# Mutating a minibinder against a Lacticaseibacillus oxidoreductase-like protein

The target is the Gfo/Idh/MocA-like oxidoreductase N-terminal domain-containing protein from Lacticaseibacillus.

Target sequence: MLNLALIGIDANTDNVLAAIREDGRYFVNAAYADTFECNVQFSMKHEIDSIYMQVRPLLKRTDIDVVYVASTVPHVQSVVLKALRAGKTVLIADNVPNLPEHGDLIRVAHNDREALAEELTIVANALTEPLAFDFDPVI

Starting binder sequence: QSELFREFEKNLKLFLKLMKKNGFSDKVVKIIEKNGKKFLKEIEADDDLDDDEIEEAANAILDAMFKRMRRKARRRKQ

A model of the two together, with the target as the first chain:
Amino acid sequence: MLNLALIGIDANTDNVLAAIREDGRYFVNAAYADTFECNVQFSMKHEIDSIYMQVRPLLKRTDIDVVYVASTVPHVQSVVLKALRAGKTVLIADNVPNLPEHGDLIRVAHNDREALAEELTIVANALTEPLAFDFDPVI
Amino acid sequence: QSELFREFEKNLKLFLKLMKKNGFSDKVVKIIEKNGKKFLKEIEADDDLDDDEIEEAANAILDAMFKRMRRKARRRKQ
């Protein structure tokens, strides 16, 4: 099971959360928002375990594997970069421009529900599969 | 550093308002306010904390209050 945190709460976040929970391989255990009342109401409604009003303490959690980042988060490109530097796989909202270069650690949370479900499978497989090969040291 | 404490105080006030809207008694709200303010003063008095530690402590207070509110709301559903 993979631990996932939500960074940003808007109308799209409800749909993304529903898809994440339908997949069943993710525990959504934390949420950040810059609006306190919104964060508390959303997190109570969706039974999210912990709330954050600062991104940095959330990203310091070593138990979190994946973060969803909403397009409405202030300085969204900087938040994505900080998440990558913290070792997280990033699921970024659709239509966010100017994403940092990242290799394969950023996946897009497509607005289309079936496309989003496929991305969630790709993320889960990448994080739970054994290494594709292992150089056995030839003795 | 003082900006982090001002932001925390703002969020504490908003949280107490939200508790009243969710049917917490004035007595319970007052106890939680007192404990939140006490913890904030303890963090402010600790000169050894850097900004990262202050952010973590302030967030931990708000999160603990959130968990108490969620636990109370769950008991009311039963």

Every structure here, and every verdict on whether binding rises, falls or holds, is computed rather than measured.

## Round 1: Asn59Ile

Asn59, on the binder's third helix, hydrogen-bonds to the target backbone at Ile51 and Met53 and rests against Tyr52. How does Asn59Ile change binding?

Prediction: It erodes binding severely.

No reliable bound arrangement emerges. Isoleucine's side chain cannot form hydrogen bonds, which this exposed backbone probably needs. Asn59 stays.

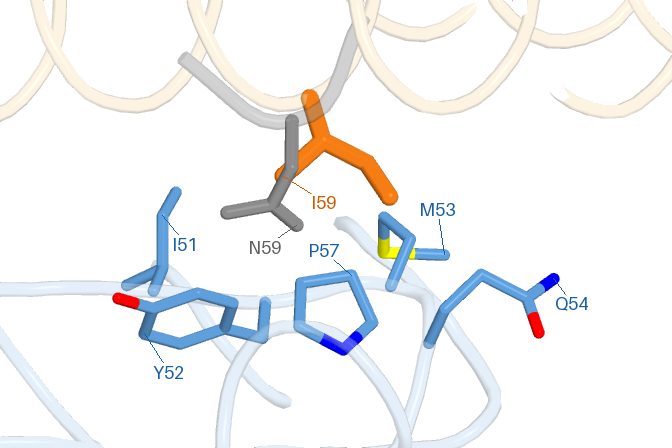
Asn59Ile, with the old side chain gray, the new one orange, and target residues including Ile51, Tyr52 and Met53 blue. Dashes in these pictures mark polar contacts in a single prediction; the text follows the consensus of the predictions, so the two can differ.

## Round 2: Leu14Val + Asn22Tyr

On the binder's first helix, Leu14 only grazes target Phe36, and Asn22 has no lasting contact. Does the binder hold the target better with Leu14Val + Asn22Tyr?

Prediction: Yes, better.

Val14 settles against target Phe36 and Glu37, while Tyr22 reaches target Met44. Added nonpolar packing along this target helix may explain the gain, though neither mutation can be credited alone. Both enter the running best.

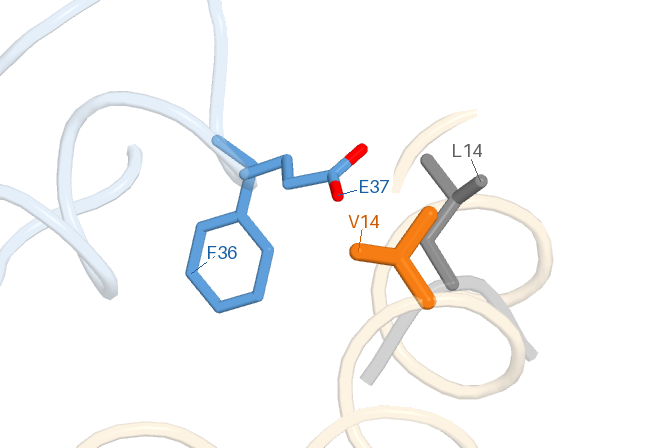
Leu14Val beside target Phe36 and Glu37.

## Round 3: Met69Phe

Binder Met69, on the third helix, lies against target Met44. Does Met69Phe weaken or strengthen the grip?

Prediction: It weakens it.

Phe69 touches target Val40 and Met44, but binder Tyr22 loses Met44, and binder Glu7 loses target Met53. The rigid ring may crowd a spot that flexible methionine can share. Met69 stays.

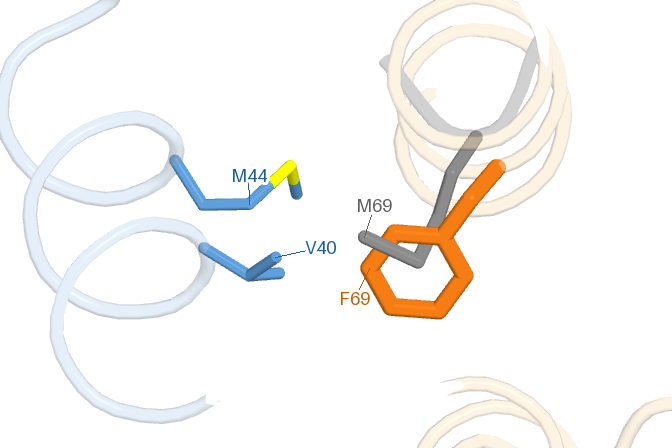
Met69Phe beside target Val40 and Met44.

## Round 4: Phe66Gly

Binder Phe66, on the third helix, nestles among target Val40, Ser43, Met44, Asp49, Ser50 and Ile51. Is there any binding benefit from Phe66Gly?

Prediction: None. It is a major liability.

The binder no longer docks convincingly. Glycine probably leaves a gap between the target's helix and strand, and may also loosen the binder's helix. Phe66 stays.

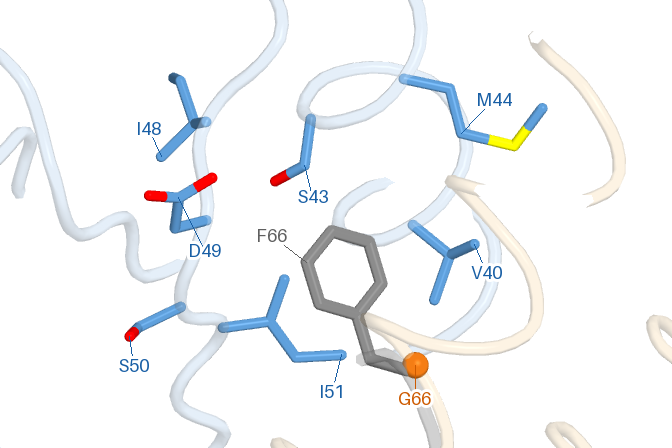
Phe66Gly among target residues including Val40, Ser43, Met44 and Ile51.

## Round 5: Leu18Gly + Asp63Glu

The binder's first-helix Leu18 touches target Val40. Its third-helix Asp63 meets target Ser50 and hydrogen-bonds to the Ile51 backbone. Should you prioritize Leu18Gly + Asp63Glu?

Prediction: No, binding falls sharply.

The modelled complex is too uncertain to read. Glycine removes a hydrophobic side chain, and glutamate may be too long for the backbone bond, so either could be responsible. Neither is kept.

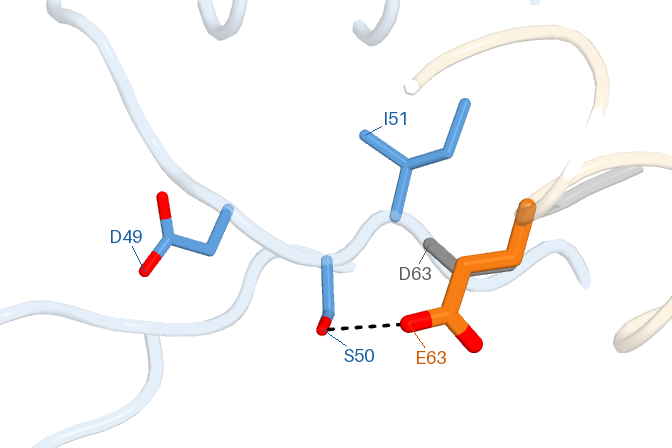
Asp63Glu beside target Asp49, Ser50 and Ile51.

## Round 6: Leu18Phe

Binder Leu18 still leans on target Val40. What does Leu18Phe do to binding?

Prediction: It boosts binding.

Phe18 spans target Glu37, Val40 and Gln41. Covering more of the target helix probably helps, even as contacts shift elsewhere: binder Asp63 gains a hydrogen bond to target Ser50, and binder Glu56 loses its salt bridge to target Lys60. Phe18 joins the running best.

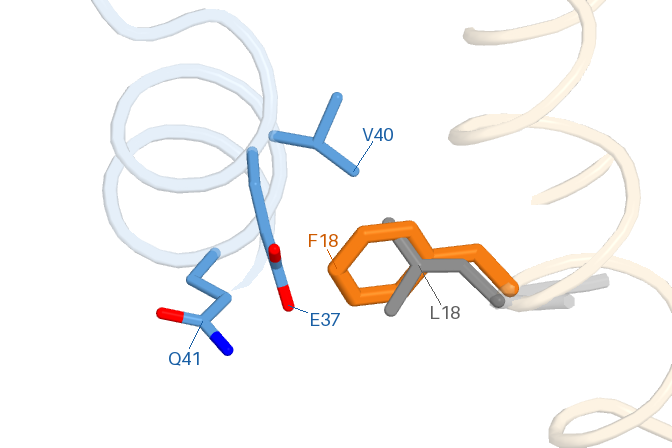
Leu18Phe beside target Glu37, Val40 and Gln41.

## Round 7: Glu7Phe + Asn59Phe

Binder Glu7, on the first helix, touches target Met53 and hydrogen-bonds to Gln54. Binder Asn59 meets target Tyr52 and bonds to the Met53 backbone. Is binding better with Glu7Phe + Asn59Phe?

Prediction: No, far worse.

Phe7 finds no stable partner, and Phe59 lies against target Met53 and Gln54 without the backbone bond. The echo of round 1 suggests that losing Asn59 is costly, though the pair cannot be separated. Both are dropped.

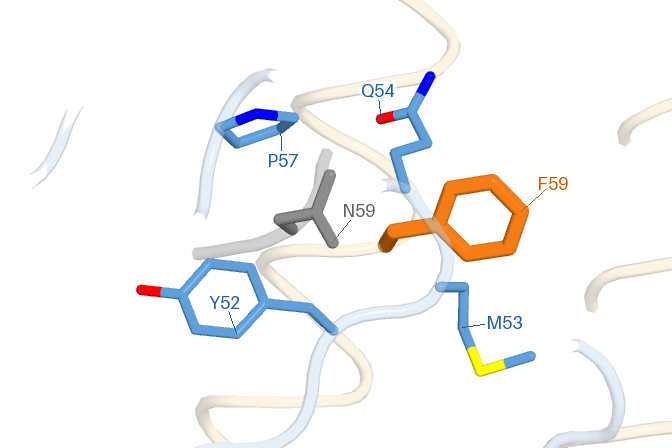
Asn59Phe beside target Tyr52, Met53, Gln54 and Pro57.

## Round 8: Glu55Val

Binder Glu55, on the third helix, touches target Gln54 and forms a salt bridge with Arg56. Does Glu55Val loosen or tighten the grip?

Prediction: Neither, the grip is essentially unchanged.

Val55 contacts target Gln54 and Pro57. The salt bridge may be worth little, or the new packing may offset its loss. Glu55 stays.

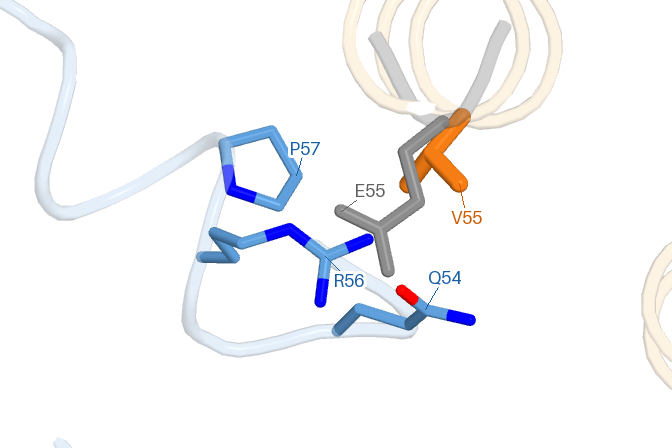
Glu55Val beside target Gln54, Arg56 and Pro57.

## Round 9: Asp52Tyr

Early in the third helix, binder Asp52 pairs its charge with target Arg56. Does Asp52Tyr bring any benefit?

Prediction: No benefit, no harm.

The new tyrosine lies along target Arg56, Pro57 and Lys60, apparently trading charge pairing for packing of similar value. Asp52 stays.

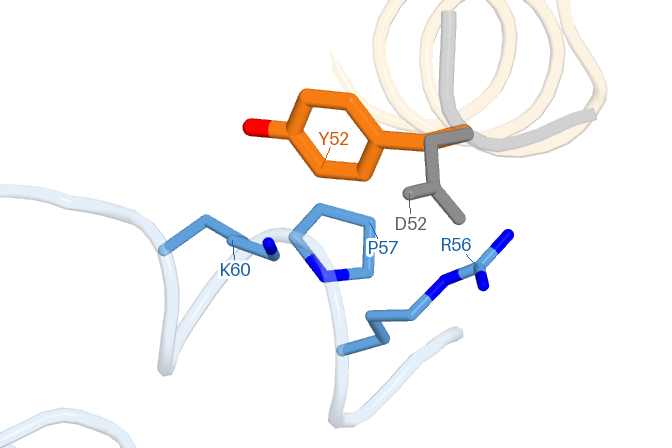
Asp52Tyr beside target Arg56, Pro57 and Lys60.

## Round 10: Glu7Leu

Binder Glu7 rests on target Met53 and hydrogen-bonds to Gln54. Should Glu7Leu be a priority when choosing binders to make?

Prediction: Yes, binding rises.

Leu7 packs against both residues without the hydrogen bond. A nonpolar side chain probably suits the methionine better than a charged one. Shape may matter too, since phenylalanine here made no lasting contact in round 7. Leu7 is carried forward.

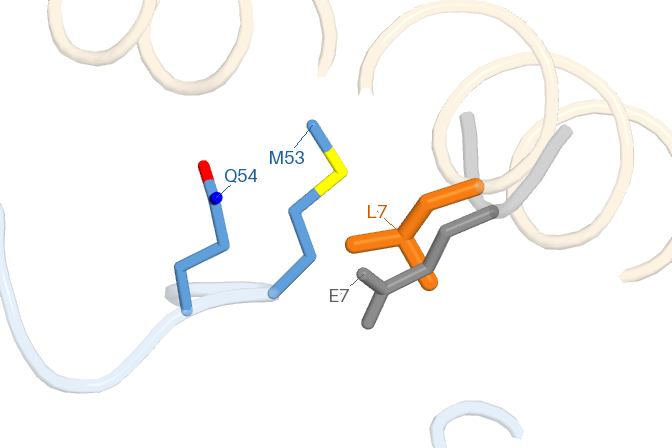
Glu7Leu beside target Met53 and Gln54.

## Round 11: Phe15Leu + Arg70Lys

The binder's first-helix Phe15 contacts target Phe36, Val40 and Ile51. Its third-helix Arg70 touches target Met44 and Glu47 and hydrogen-bonds to the Ile48 backbone. How does Phe15Leu + Arg70Lys affect binding?

Prediction: It improves binding.

Leu15 retains only target Val40. Lys70 keeps target Met44 and bonds to the backbone of both Ile48 and Asp49. Binder Asn59 gains contacts with target Met53, Gln54 and Pro57 but loses its Ile51 bond. The smaller side chains may let the binder reseat, though their separate roles are unknown. Both join the running best.

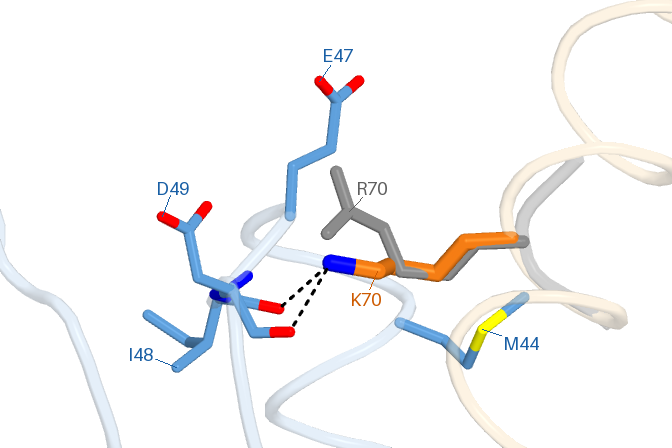
Arg70Lys beside target Met44, Glu47, Ile48 and Asp49.

## Round 12: Phe66Tyr

Binder Phe66 now sits against target Ser43, Met44, Ser50 and Ile51. Does the binder do better with Phe66Tyr?

Prediction: No, about the same.

Tyr66 preserves that packing and adds hydrogen bonds to the target backbone at Ser43 and Ile48. These may only repay the cost of taking the hydroxyl out of water. Phe66 stays.

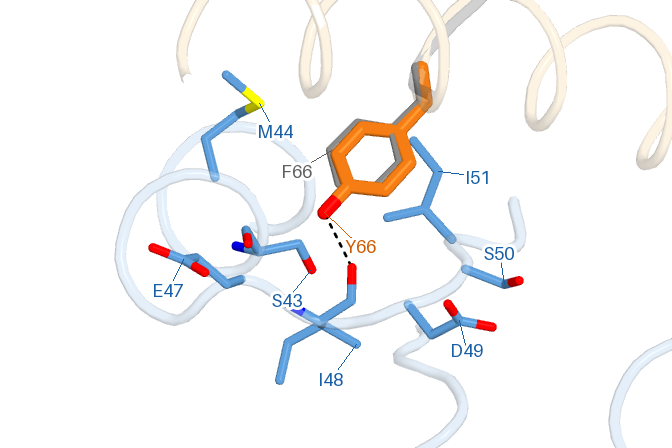
Phe66Tyr among target residues including Ser43, Met44, Ile48 and Ile51.

## Round 13: Glu44Met

Binder Glu44, on the second helix, has no persistent contact with the target. Does Glu44Met weaken or strengthen the grip?

Prediction: Neither, it stays much the same.

The methionine also finds no partner, probably because this position lies away from the interface. Glu44 stays.

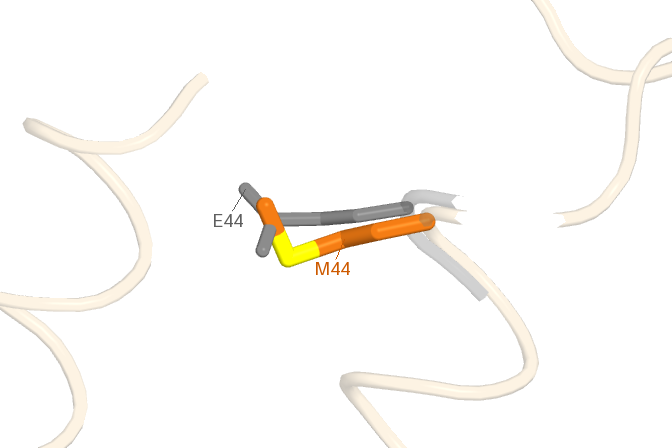
Glu44Met, with no target residue near enough to draw.

## Round 14: Glu55Gln

In the running best, binder Glu55 touches only target Gln54. Is anything gained from Glu55Gln?

Prediction: No gain in binding, and no harm.

Gln55 keeps that contact, while binder Asn59 shifts its hydrogen bonding from target Gln54 to the Ile51 backbone. As with valine, the charge at position 55 seems dispensable. The mutation is not kept.

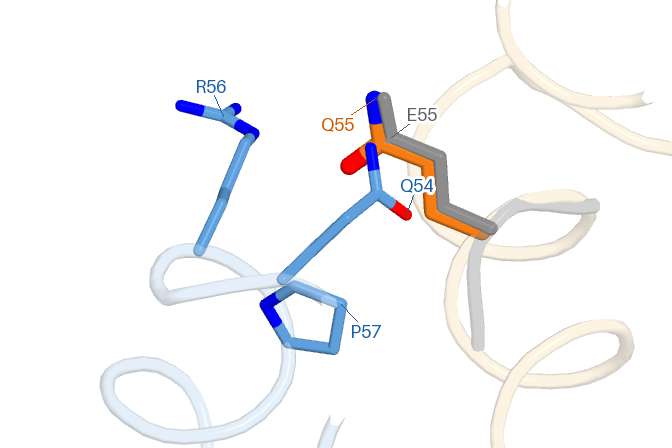
Glu55Gln beside target Gln54, Arg56 and Pro57.

## Round 15: Leu7Met + Tyr22Arg

Binder Leu7 covers target Met53 and Gln54, and binder Tyr22 covers target Met44. Does Leu7Met + Tyr22Arg deserve priority?

Prediction: No, binding falls.

Met7 keeps leucine's partners, but Arg22 only brushes target Met44. Replacing a ring with a charge beside that nonpolar residue is a plausible cause, though neither mutation is tested alone. Both are dropped.

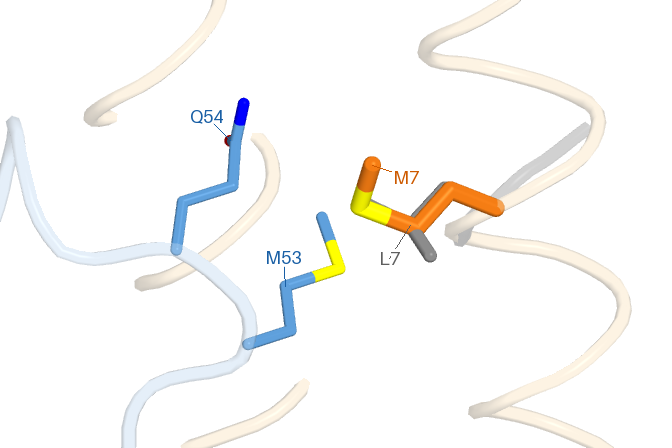
Leu7Met beside target Met53 and Gln54.

## Round 16: Leu4Phe + Ala58Pro

The binder's first-helix Leu4 skims target Met53 and Gln54, and its third-helix Ala58 just reaches Met53. How does Leu4Phe + Ala58Pro change binding?

Prediction: It erodes binding greatly.

Phe4 now packs against target Gln54 and Pro58 against Met53, while binder Phe8 and Asn59 lose their packing with Met53. Proline lacks the backbone hydrogen a helix relies on and may distort this one, although Phe4 could share the blame. Neither is kept.

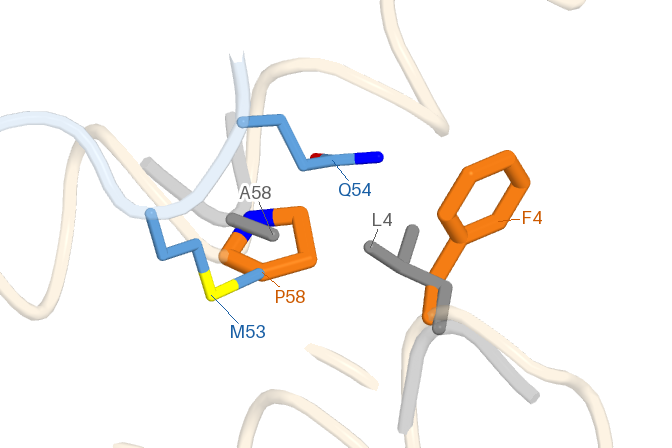
Leu4Phe + Ala58Pro beside target Met53 and Gln54.

## Round 17: Asp63Asn + Phe66Tyr

Binder Asp63 hydrogen-bonds to target Ser50 and the Ile51 backbone, while binder Phe66 touches those residues plus target Ser43 and Met44. Is binding better with Asp63Asn + Phe66Tyr?

Prediction: No, about the same.

Asn63 keeps the backbone bond but not the Ser50 bond, and Tyr66 again bonds to the target backbone at Ser43 and Ile48. Position 63 may need a short polar side chain more than a charge. The running best is unchanged.

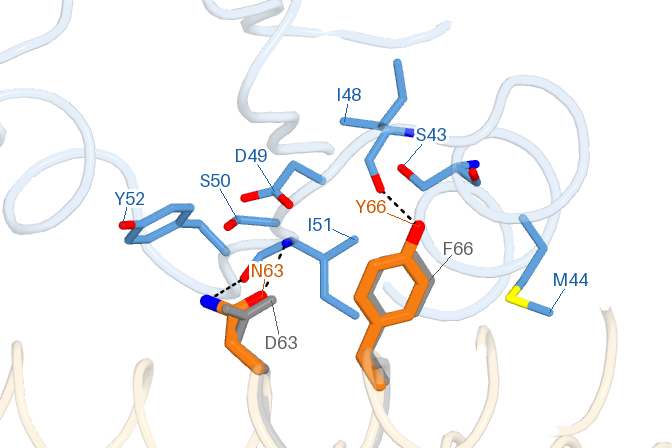
Asp63Asn + Phe66Tyr among target residues including Ser43, Ile48, Ser50 and Ile51.

## Round 18: Glu55Gln + Phe66Tyr

Binder Glu55 meets target Gln54, and binder Phe66 lies among target Ser43, Met44, Ser50 and Ile51. Is there any benefit from Glu55Gln + Phe66Tyr?

Prediction: No benefit, no harm.

Both retain their partners, and Tyr66 adds its backbone bonds and packing against target Ile48. Each is neutral alone, and they show no sign of cooperating. Neither is kept.

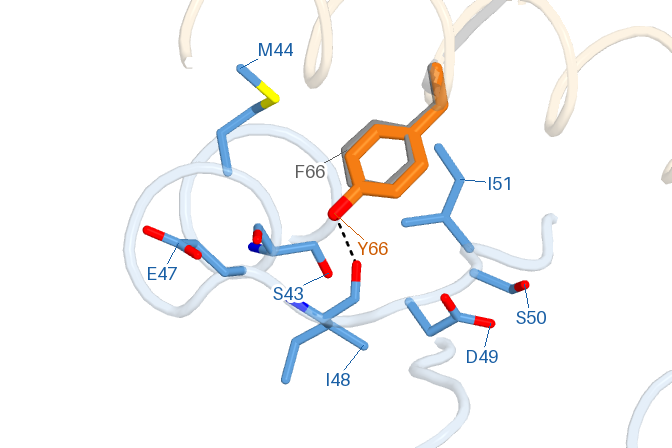
Phe66Tyr among target residues including Ser43, Met44, Ile48 and Ser50.

## What this target wants from a binder

The overall best carries Glu7Leu + Leu14Val + Phe15Leu + Leu18Phe + Asn22Tyr + Arg70Lys. Its interface is modelled with confidence, and it is predicted to bind far better than the start.

Final binder sequence: QSELFRLFEKNLKVLLKFMKKYGFSDKVVKIIEKNGKKFLKEIEADDDLDDDEIEEAANAILDAMFKRMKRKARRRKQ

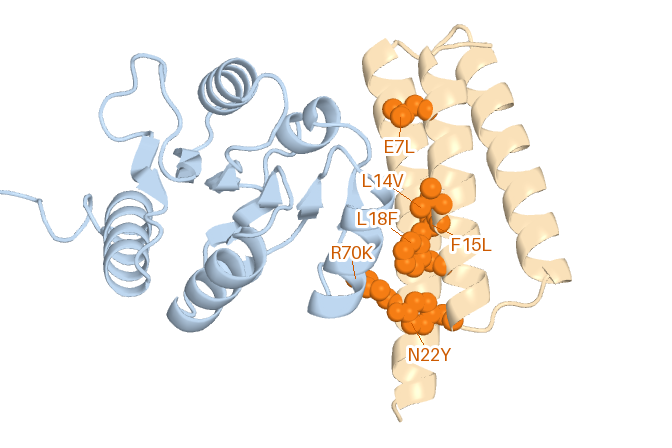
The final complex, with the target pale blue, the binder pale orange, and side chains that differ from the start as orange spheres.

On the binder's first helix, the predictions favor a largely nonpolar face: leucine at 7 against target Met53, and phenylalanine at 18 across target Glu37, Val40 and Gln41. Valine at 14 and tyrosine at 22, favored as a pair, cover target Phe36 and Met44.

On the third helix, they favor an aromatic ring at 66 and short polar side chains that bond to the target backbone from Ile51 to Met53: asparagine at 59, and aspartate or asparagine at 63. Lysine at 70, favored together with leucine at 15, reaches the target backbone at Ile48 and Asp49. Binder positions 44, 52 and 55 tolerate the substitutions tried.

The predictions disfavor hydrophobic replacements for binder Asn59, removing the ring at 66, and phenylalanine in place of Met69. Glycine at 18, arginine at 22, proline at 58 and glutamate at 63 also look risky, although that evidence comes only from paired mutations.